# Fitting a helical minibinder to a protein adenylyltransferase

The site on this Hyphomicrobiales protein adenylyltransferase posed a problem of mixed chemistry. Its helices and loops set greasy side chains among glycines and charges, so a binder had to cover nonpolar surface without stranding polar groups. The structures here are models, and every effect on binding is a prediction drawn from them.

Target sequence: MTFDPFGDFAVRGYLRNHAAQKDPAKIKDLEHDSFRANVGRALKYLSQSDMLTFDDVKAVHKTLFEDVYPWAGQDRSQNALEIHVTKGNVEFMFANHVGRGVEYALQQGNDVSSMRVRPGEVMGHLAYAHPFLDGNGRTIMTVHSELCRRAGFHID

Starting binder, 76 residues: MKKSIIELFSQFFKDQFAGSSPKNRIKIVVNFFNFLEEFDIDFDDLDEESVKKIIKKNFDLSEDEIEKILSKLYKR

Modelled complex:
Amino acid sequence: MTFDPFGDFAVRGYLRNHAAQKDPAKIKDLEHDSFRANVGRALKYLSQSDMLTFDDVKAVHKTLFEDVYPWAGQDRSQNALEIHVTKGNVEFMFANHVGRGVEYALQQGNDVSSMRVRPGEVMGHLAYAHPFLDGNGRTIMTVHSELCRRAGFHID
Amino acid sequence: MKKSIIELFSQFFKDQFAGSSPKNRIKIVVNFFNFLEEFDIDFDDLDEESVKKIIKKNFDLSEDEIEKILSKLYKR
């Protein structure tokens, strides 16, 4: 038996959720609804934070998805350390490195000069770190949107 | 300056592409499109010719390399 304390990490969007839903399309709907309901609170939280940290990224994920996922706010080092996560042919950062990966991106993103010149690099590093089992895109967009706002611009 | 998600990710992947071997270049472009899926850009909603144009606009690749990328993205 493969060790898996949640028993469902192998399938994107099939992870343990409060609705006990296994249909990927329905799980995607749950994520979308939760994001719409909670993104305002997540952005308010970020606007009140000083320099953004990995803990802030985890807090955003929790705010966005705690209504969907009992593991919301937990990064892959906390709940999937032995699992290598892929999407198609993409190999994301190893779970034991995700915190350092996110902090590396934020070091650049918290610097307004760097963020104005290379916002795509910050986005790419956050996406590559892929800190959660799911919900990464919406979490990263929320965090990156606040970094853009601090740097004086908006991404459509 | 206004930026799209595609333009945003292209900045990150173009730098990696320029410094990479031919083998890794295909992987980088496939990674570019898979990362776009994190942001609800669904390739099934774009015709294949539009995806090919995005590849050609952002990356210097041969037609054989482009076809290999399309094969991986559409799993054929």

Each round was compared with the baseline, the best design up to then. Mutated positions belong to the binder, and the residues they touch belong to the target.

## The binder's two helices and N-terminus

Round 1 changed F to M at position 35, in helix 2. The starting design could not be docked reliably, so F35 had no assignable contacts. The calculation favored the mutation, which became the baseline. M35 lay against F92 and A127, where a flexible chain may have settled more easily than a rigid ring.

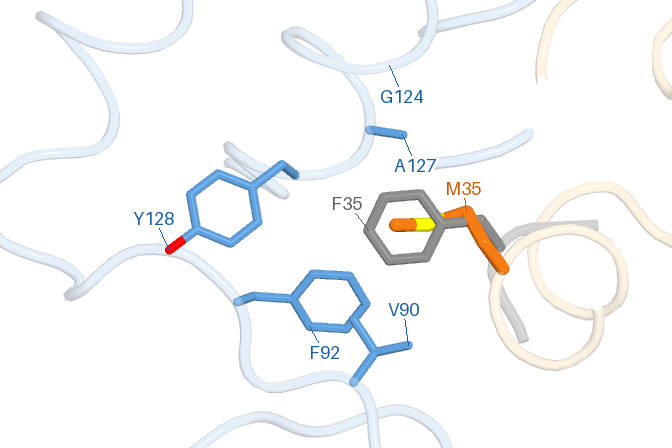
F to M at position 35 near target F92 and A127, with the old side chain gray, the new one orange and target residues blue. These views use one predicted model apiece and draw its polar contacts as dashes; some don't hold up in repeat predictions, and the text doesn't count them.

Round 2 made two mutations in helix 1, L to I at position 8 and F to M at position 12. L8 had touched P119, G120, H144 and I155, while F12 covered G124 and H125. The pair was predicted to diminish binding sharply. No dependable pose remained, and this round alone could not apportion the blame.

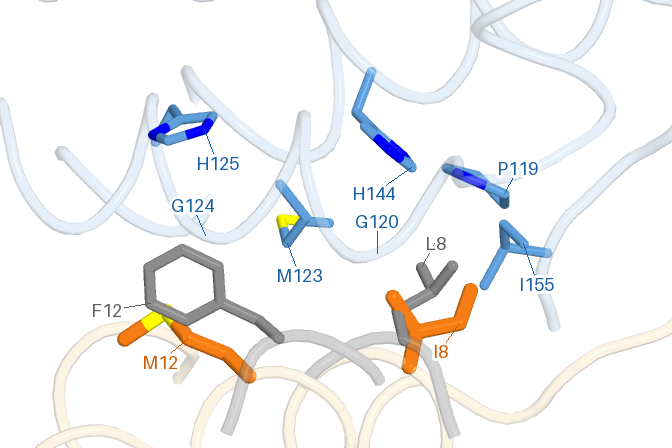
L to I at position 8 and F to M at position 12, near target P119, G124 and H125.

Round 3 combined M to I at position 1 with N to M at position 31. M1 had touched F153 and shared a backbone hydrogen bond with H154; N31 rested on V90. The calculation disfavored the combination. I1 shifted to D156 and M31 added Y128, but the binder's L8 and F39 lost H144 and A127, suggesting poorer seating overall.

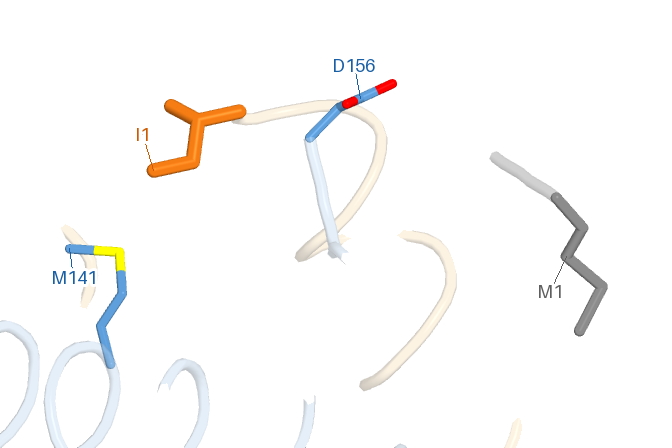
M to I at position 1 near target M141 and D156, with the old binder superimposed on the new pose.

## Helix 1 along the target's glycines

Round 4 tried I to V at position 5, which had leaned on M123. Predicted binding was essentially unchanged, so the baseline stood. V5 only grazed M123 and M141, perhaps offset by a new salt bridge from the binder's K2 to D156.

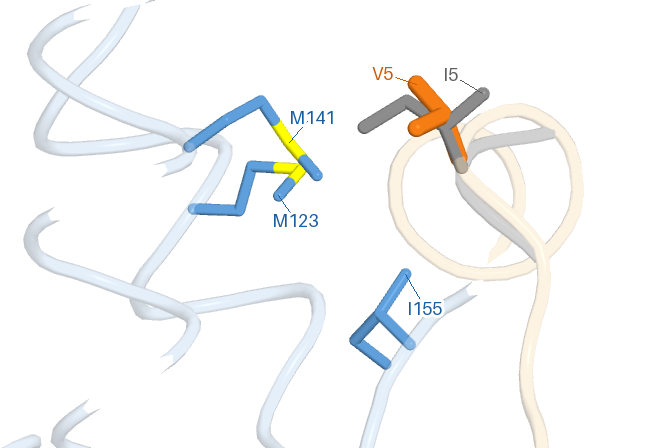
I to V at position 5, near target M123 and M141.

Round 5 substituted Q to R at position 11. The glutamine had touched R118 and G120 and hydrogen-bonded to the G120 backbone. This mutation was predicted to diminish binding. R11 merely brushed V117, probably because a long cation suited neither that backbone contact nor the neighboring R118.

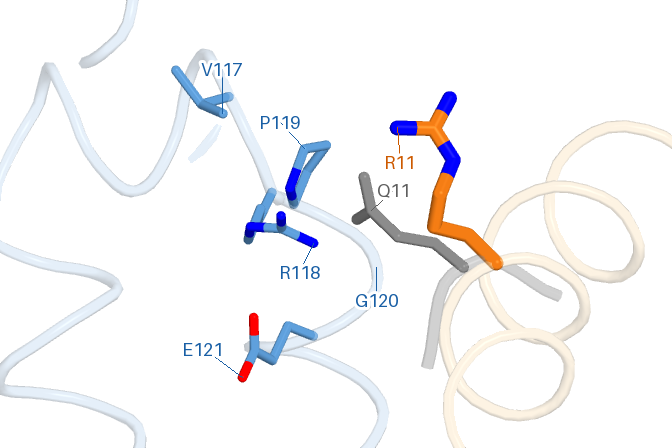
Q to R at position 11, near target V117, R118 and G120.

Round 6 tested L to I at position 8 alone, where leucine met P119, G120, H144 and I155. The calculation had no real preference, and leucine stayed. I8 reached P119, M123 and I155, apparently an adequate replacement. That pointed to position 12, or the pairing, as the trouble in round 2.

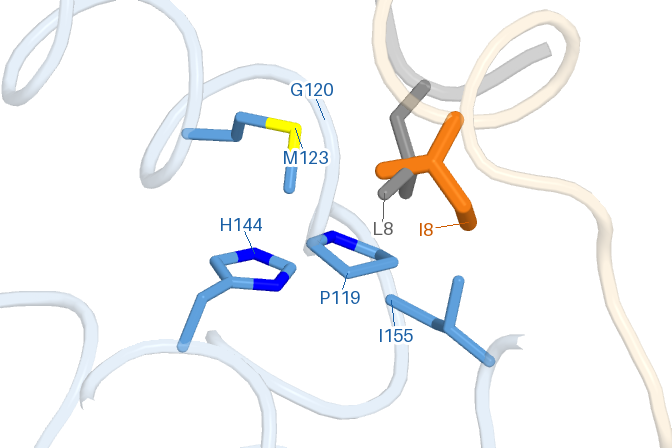
L to I at position 8, near target P119, M123 and I155.

## Helix 2 beside the target's loop

Round 7 made the mutation M to A at position 35, the residue lying on F92 and A127. It was strongly disfavored by the calculation. The model no longer settled on a convincing pose, presumably because a methyl group could not fill the space.

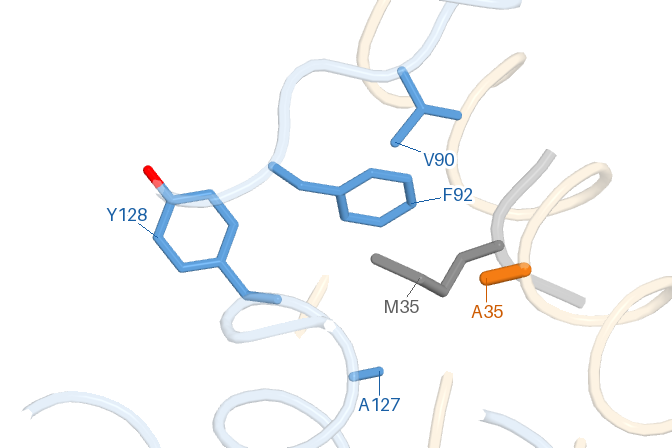
M to A at position 35, near target F92 and A127.

Round 8 changed E to V at position 38, where glutamate had formed a salt bridge with K87. The mutation was predicted to boost binding greatly and entered the baseline. V38 sat against F92, and the binder's F9 and F12 picked up G124 and E121. Nonpolar packing here seemed worth more than the ion pair.

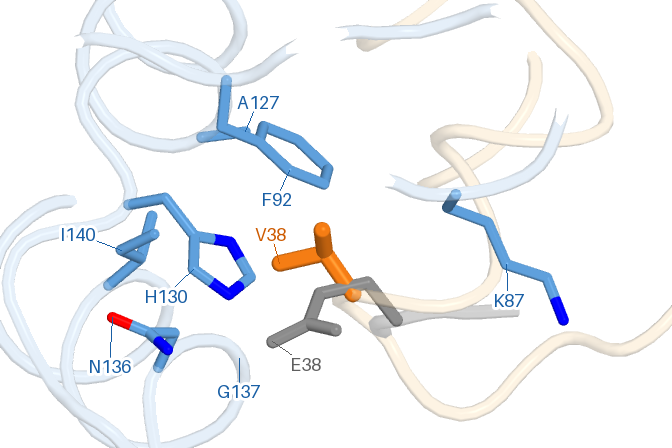
E to V at position 38, near target K87 and F92.

## Both helices across the central surface

Round 9 paired F to Y at position 12 with M to W at position 35. F12 had contacted E121, G124 and H125, and M35 by now touched V90, F92, A127 and Y128. The calculation weighed heavily against the pair. Y12 lost E121, while W35 kept all the same partners. Crowding was possible, but the contacts explained little.

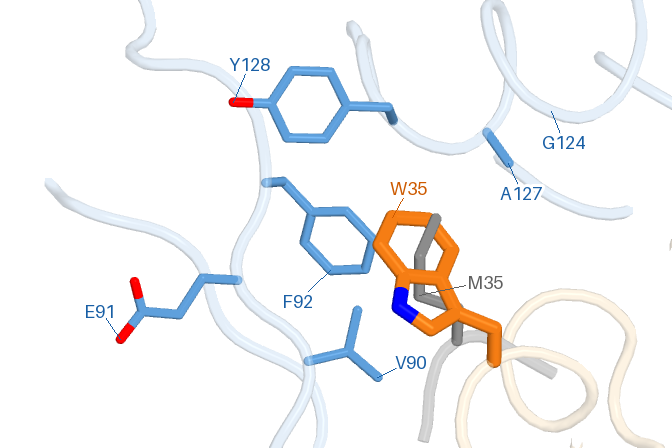
M to W at position 35, near target V90, F92, A127 and Y128.

Round 10 brought F to L at position 12 and N to E at position 31. The old residues had covered E121, G124 and H125, and V90, respectively. Predicted binding diminished steeply, with no trustworthy pose left. Either losing the flat ring or placing a charge beside V90 could have been responsible.

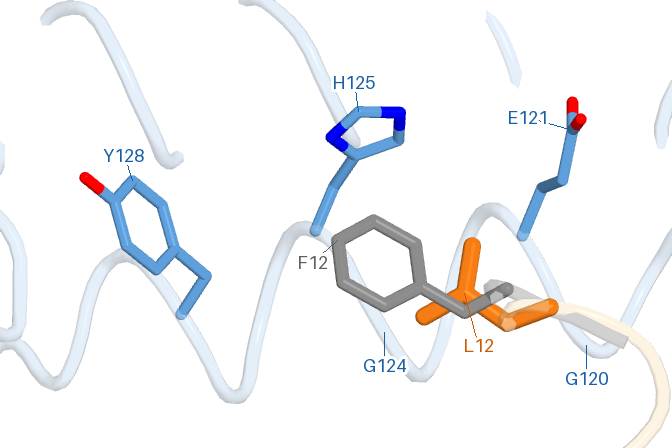
F to L at position 12 near target G124 and H125, with the variant overlaid on the earlier pose.

Round 11 introduced F to Y at position 9 and D to S at position 15. F9 had touched M123, G124 and A127; D15 formed a salt bridge with R118 but sat near the like-charged E121. Together they were strongly disfavored by the calculation. Y9 lost M123, and S15 traded the bridge for a hydrogen bond to E121. A hydroxyl in nonpolar surroundings was one plausible cost.

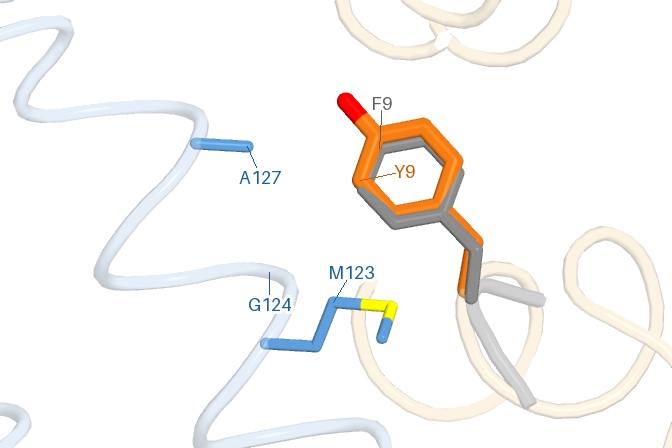
F to Y at position 9, near target M123, G124 and A127.

Round 12 combined L to K at position 8 with F to H at position 12. L8 had rested on P119, G120, M123 and I155, and F12 on E121, G124 and H125. The pair was predicted to diminish binding severely. K8 retained only M123, and H12 lost E121. Both were probably too polar for this stretch.

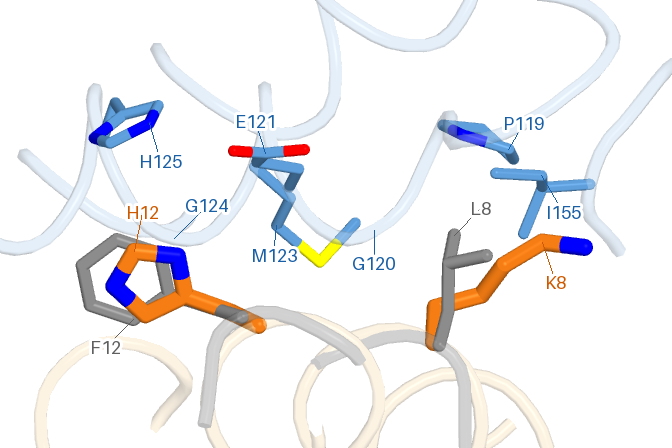
L to K at position 8 and F to H at position 12, near target M123, G124 and H125.

Round 13 changed K to E at position 23 and N to S at position 31. K23 had no consistent partner, and N31 touched V90. The calculation favored this pair, and both were carried forward. E23 made no lasting contact either, but S31 hydrogen-bonded to N89, as did the binder's N34 and K27 backbone. The smaller serine may have let the loop approach, though it was not tested alone.

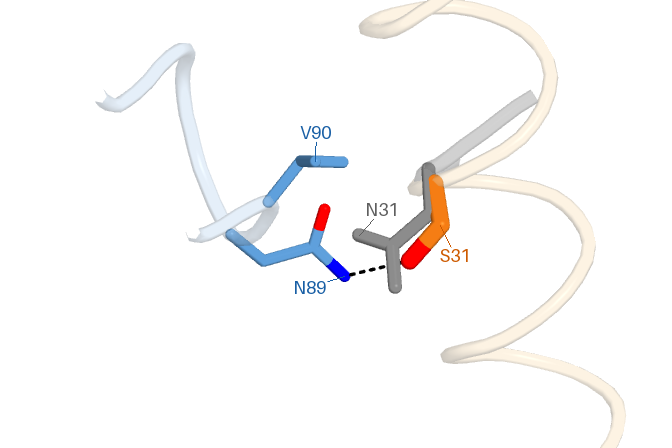
N to S at position 31, near target N89 and V90.

## Helix 1 and its polar edge

Round 14 tried L to F at position 8, then in contact with P119, G120, M123 and I155. The prediction was for diminished binding. F8 lost M123, and the binder's Q11 lost a hydrogen bond to the V117 backbone, as though the ring had nudged the helix.

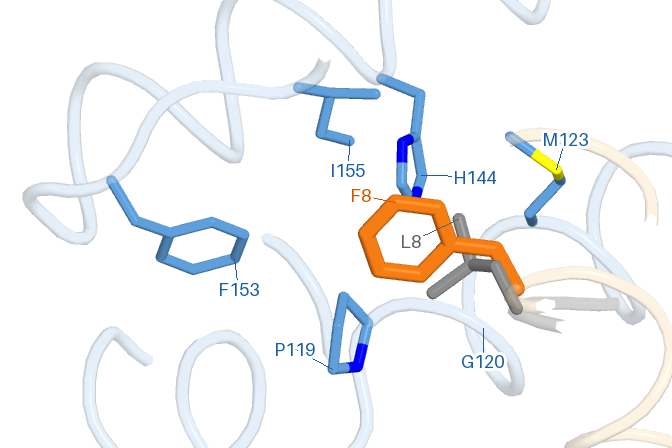
L to F at position 8, near target P119, M123 and I155.

Round 15 joined Q to E at position 11 with D to P at position 15. Q11 had hydrogen-bonded to the backbone of V117, G120 and E121, while D15 paired with R118 close to E121. Predicted binding held roughly level, and neither mutation was kept. E11 retained the G120 bond, and P15 scarcely reached E121. Relief from charge repulsion at position 15 may have balanced the losses.

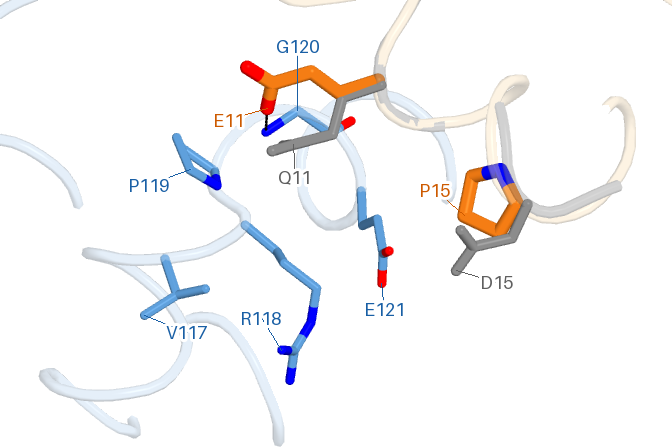
Q to E at position 11 and D to P at position 15, near target R118, G120 and E121.

Round 16 made S to Y at position 4 and F to N at position 12. S4 had touched D156, and F12 spanned E121, G124 and H125. The calculation disfavored them by a wide margin. Y4 met I155, N12 kept only G124, and the binder's Q11 lost its bonds to V117 and E121. Asparagine likely covered too little surface, though tyrosine could have contributed.

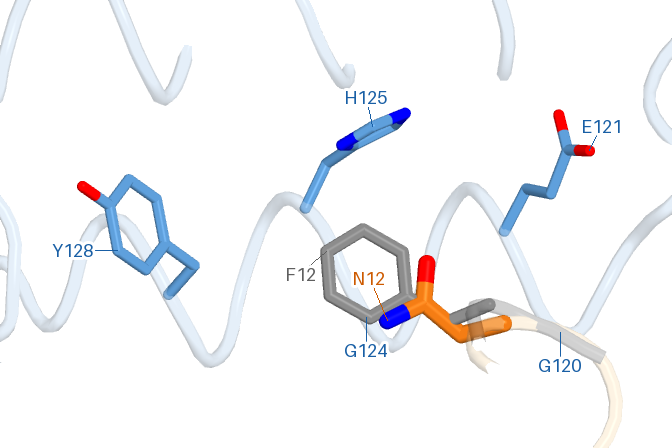
F to N at position 12, near target E121, G124 and H125.

Round 17 tested Q to L at position 11, whose amide had bonded to the backbone of V117, G120 and E121. The mutation was predicted to diminish binding. L11 only skimmed G120, consistent with a position that needed a well-placed polar group.

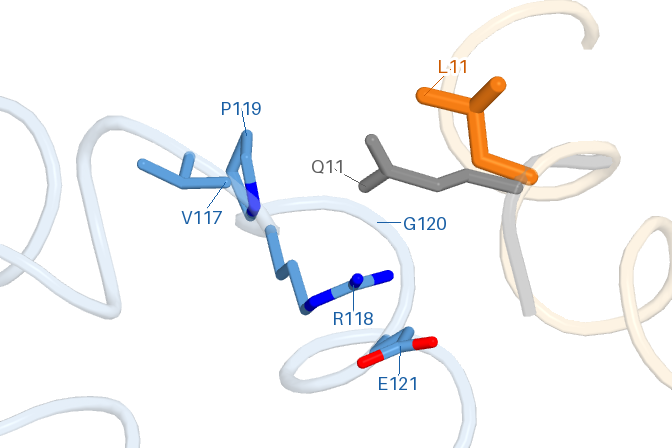
Q to L at position 11, near target V117, G120 and E121.

Round 18 combined S to V at position 4 with F to I at position 9. S4 had lain against D156, and F9 against M123, G124 and A127. These mutations were predicted to boost binding and were adopted. V4 reached I155, I9 kept M123, and the binder's L8 regained H144, although its M35 lost V90 and F92. Compact aliphatic chains may have reseated helix 1, but their separate contributions remained unknown.

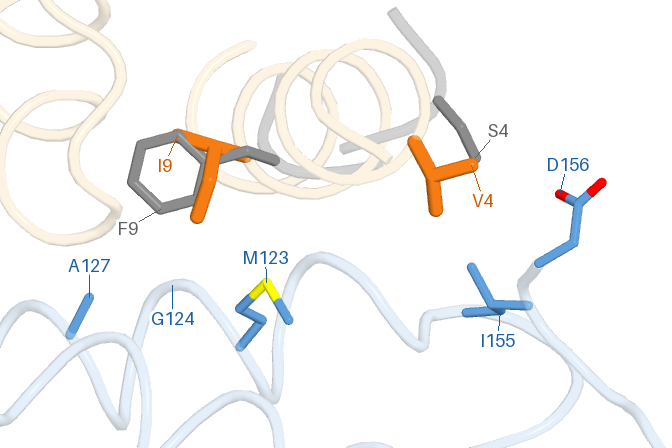
S to V at position 4 and F to I at position 9, near target I155 and M123.

## What the target wants from a binder

The round 18 design was the best overall, with a confidently modeled interface and a large predicted gain over the start. It carried V4, I9, E23, S31, M35 and V38.

Final binder: MKKVIIELISQFFKDQFAGSSPENRIKIVVSFFNMLEVFDIDFDDLDEESVKKIIKKNFDLSEDEIEKILSKLYKR

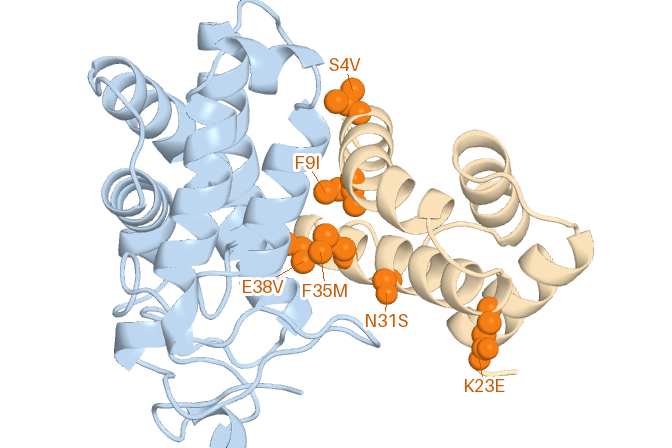
The final complex, with the target pale blue, the binder pale orange and side chains differing from the start as orange spheres.

The predictions favored a nonpolar core on the binder: leucine or isoleucine at position 8 against P119 and M123, phenylalanine at 12 over G124 and H125, flexible methionine at 35 on A127 and Y128, and valine at 38 beside F92. Valine at 4 and isoleucine at 9 were favored together. The binder's F39 also packed extensively, around M123 and I140, but was never varied.

At the edges, the predictions favored polar groups: glutamine at 11 for the target backbone around G120, and serine at 31 for N89, the latter tested only alongside E23.

They argued against alanine at 35, phenylalanine at 8, arginine or leucine at 11, and keeping glutamate at 38 for its salt bridge. Every variant that replaced the binder's F12 was strongly disfavored, although each also carried a second mutation.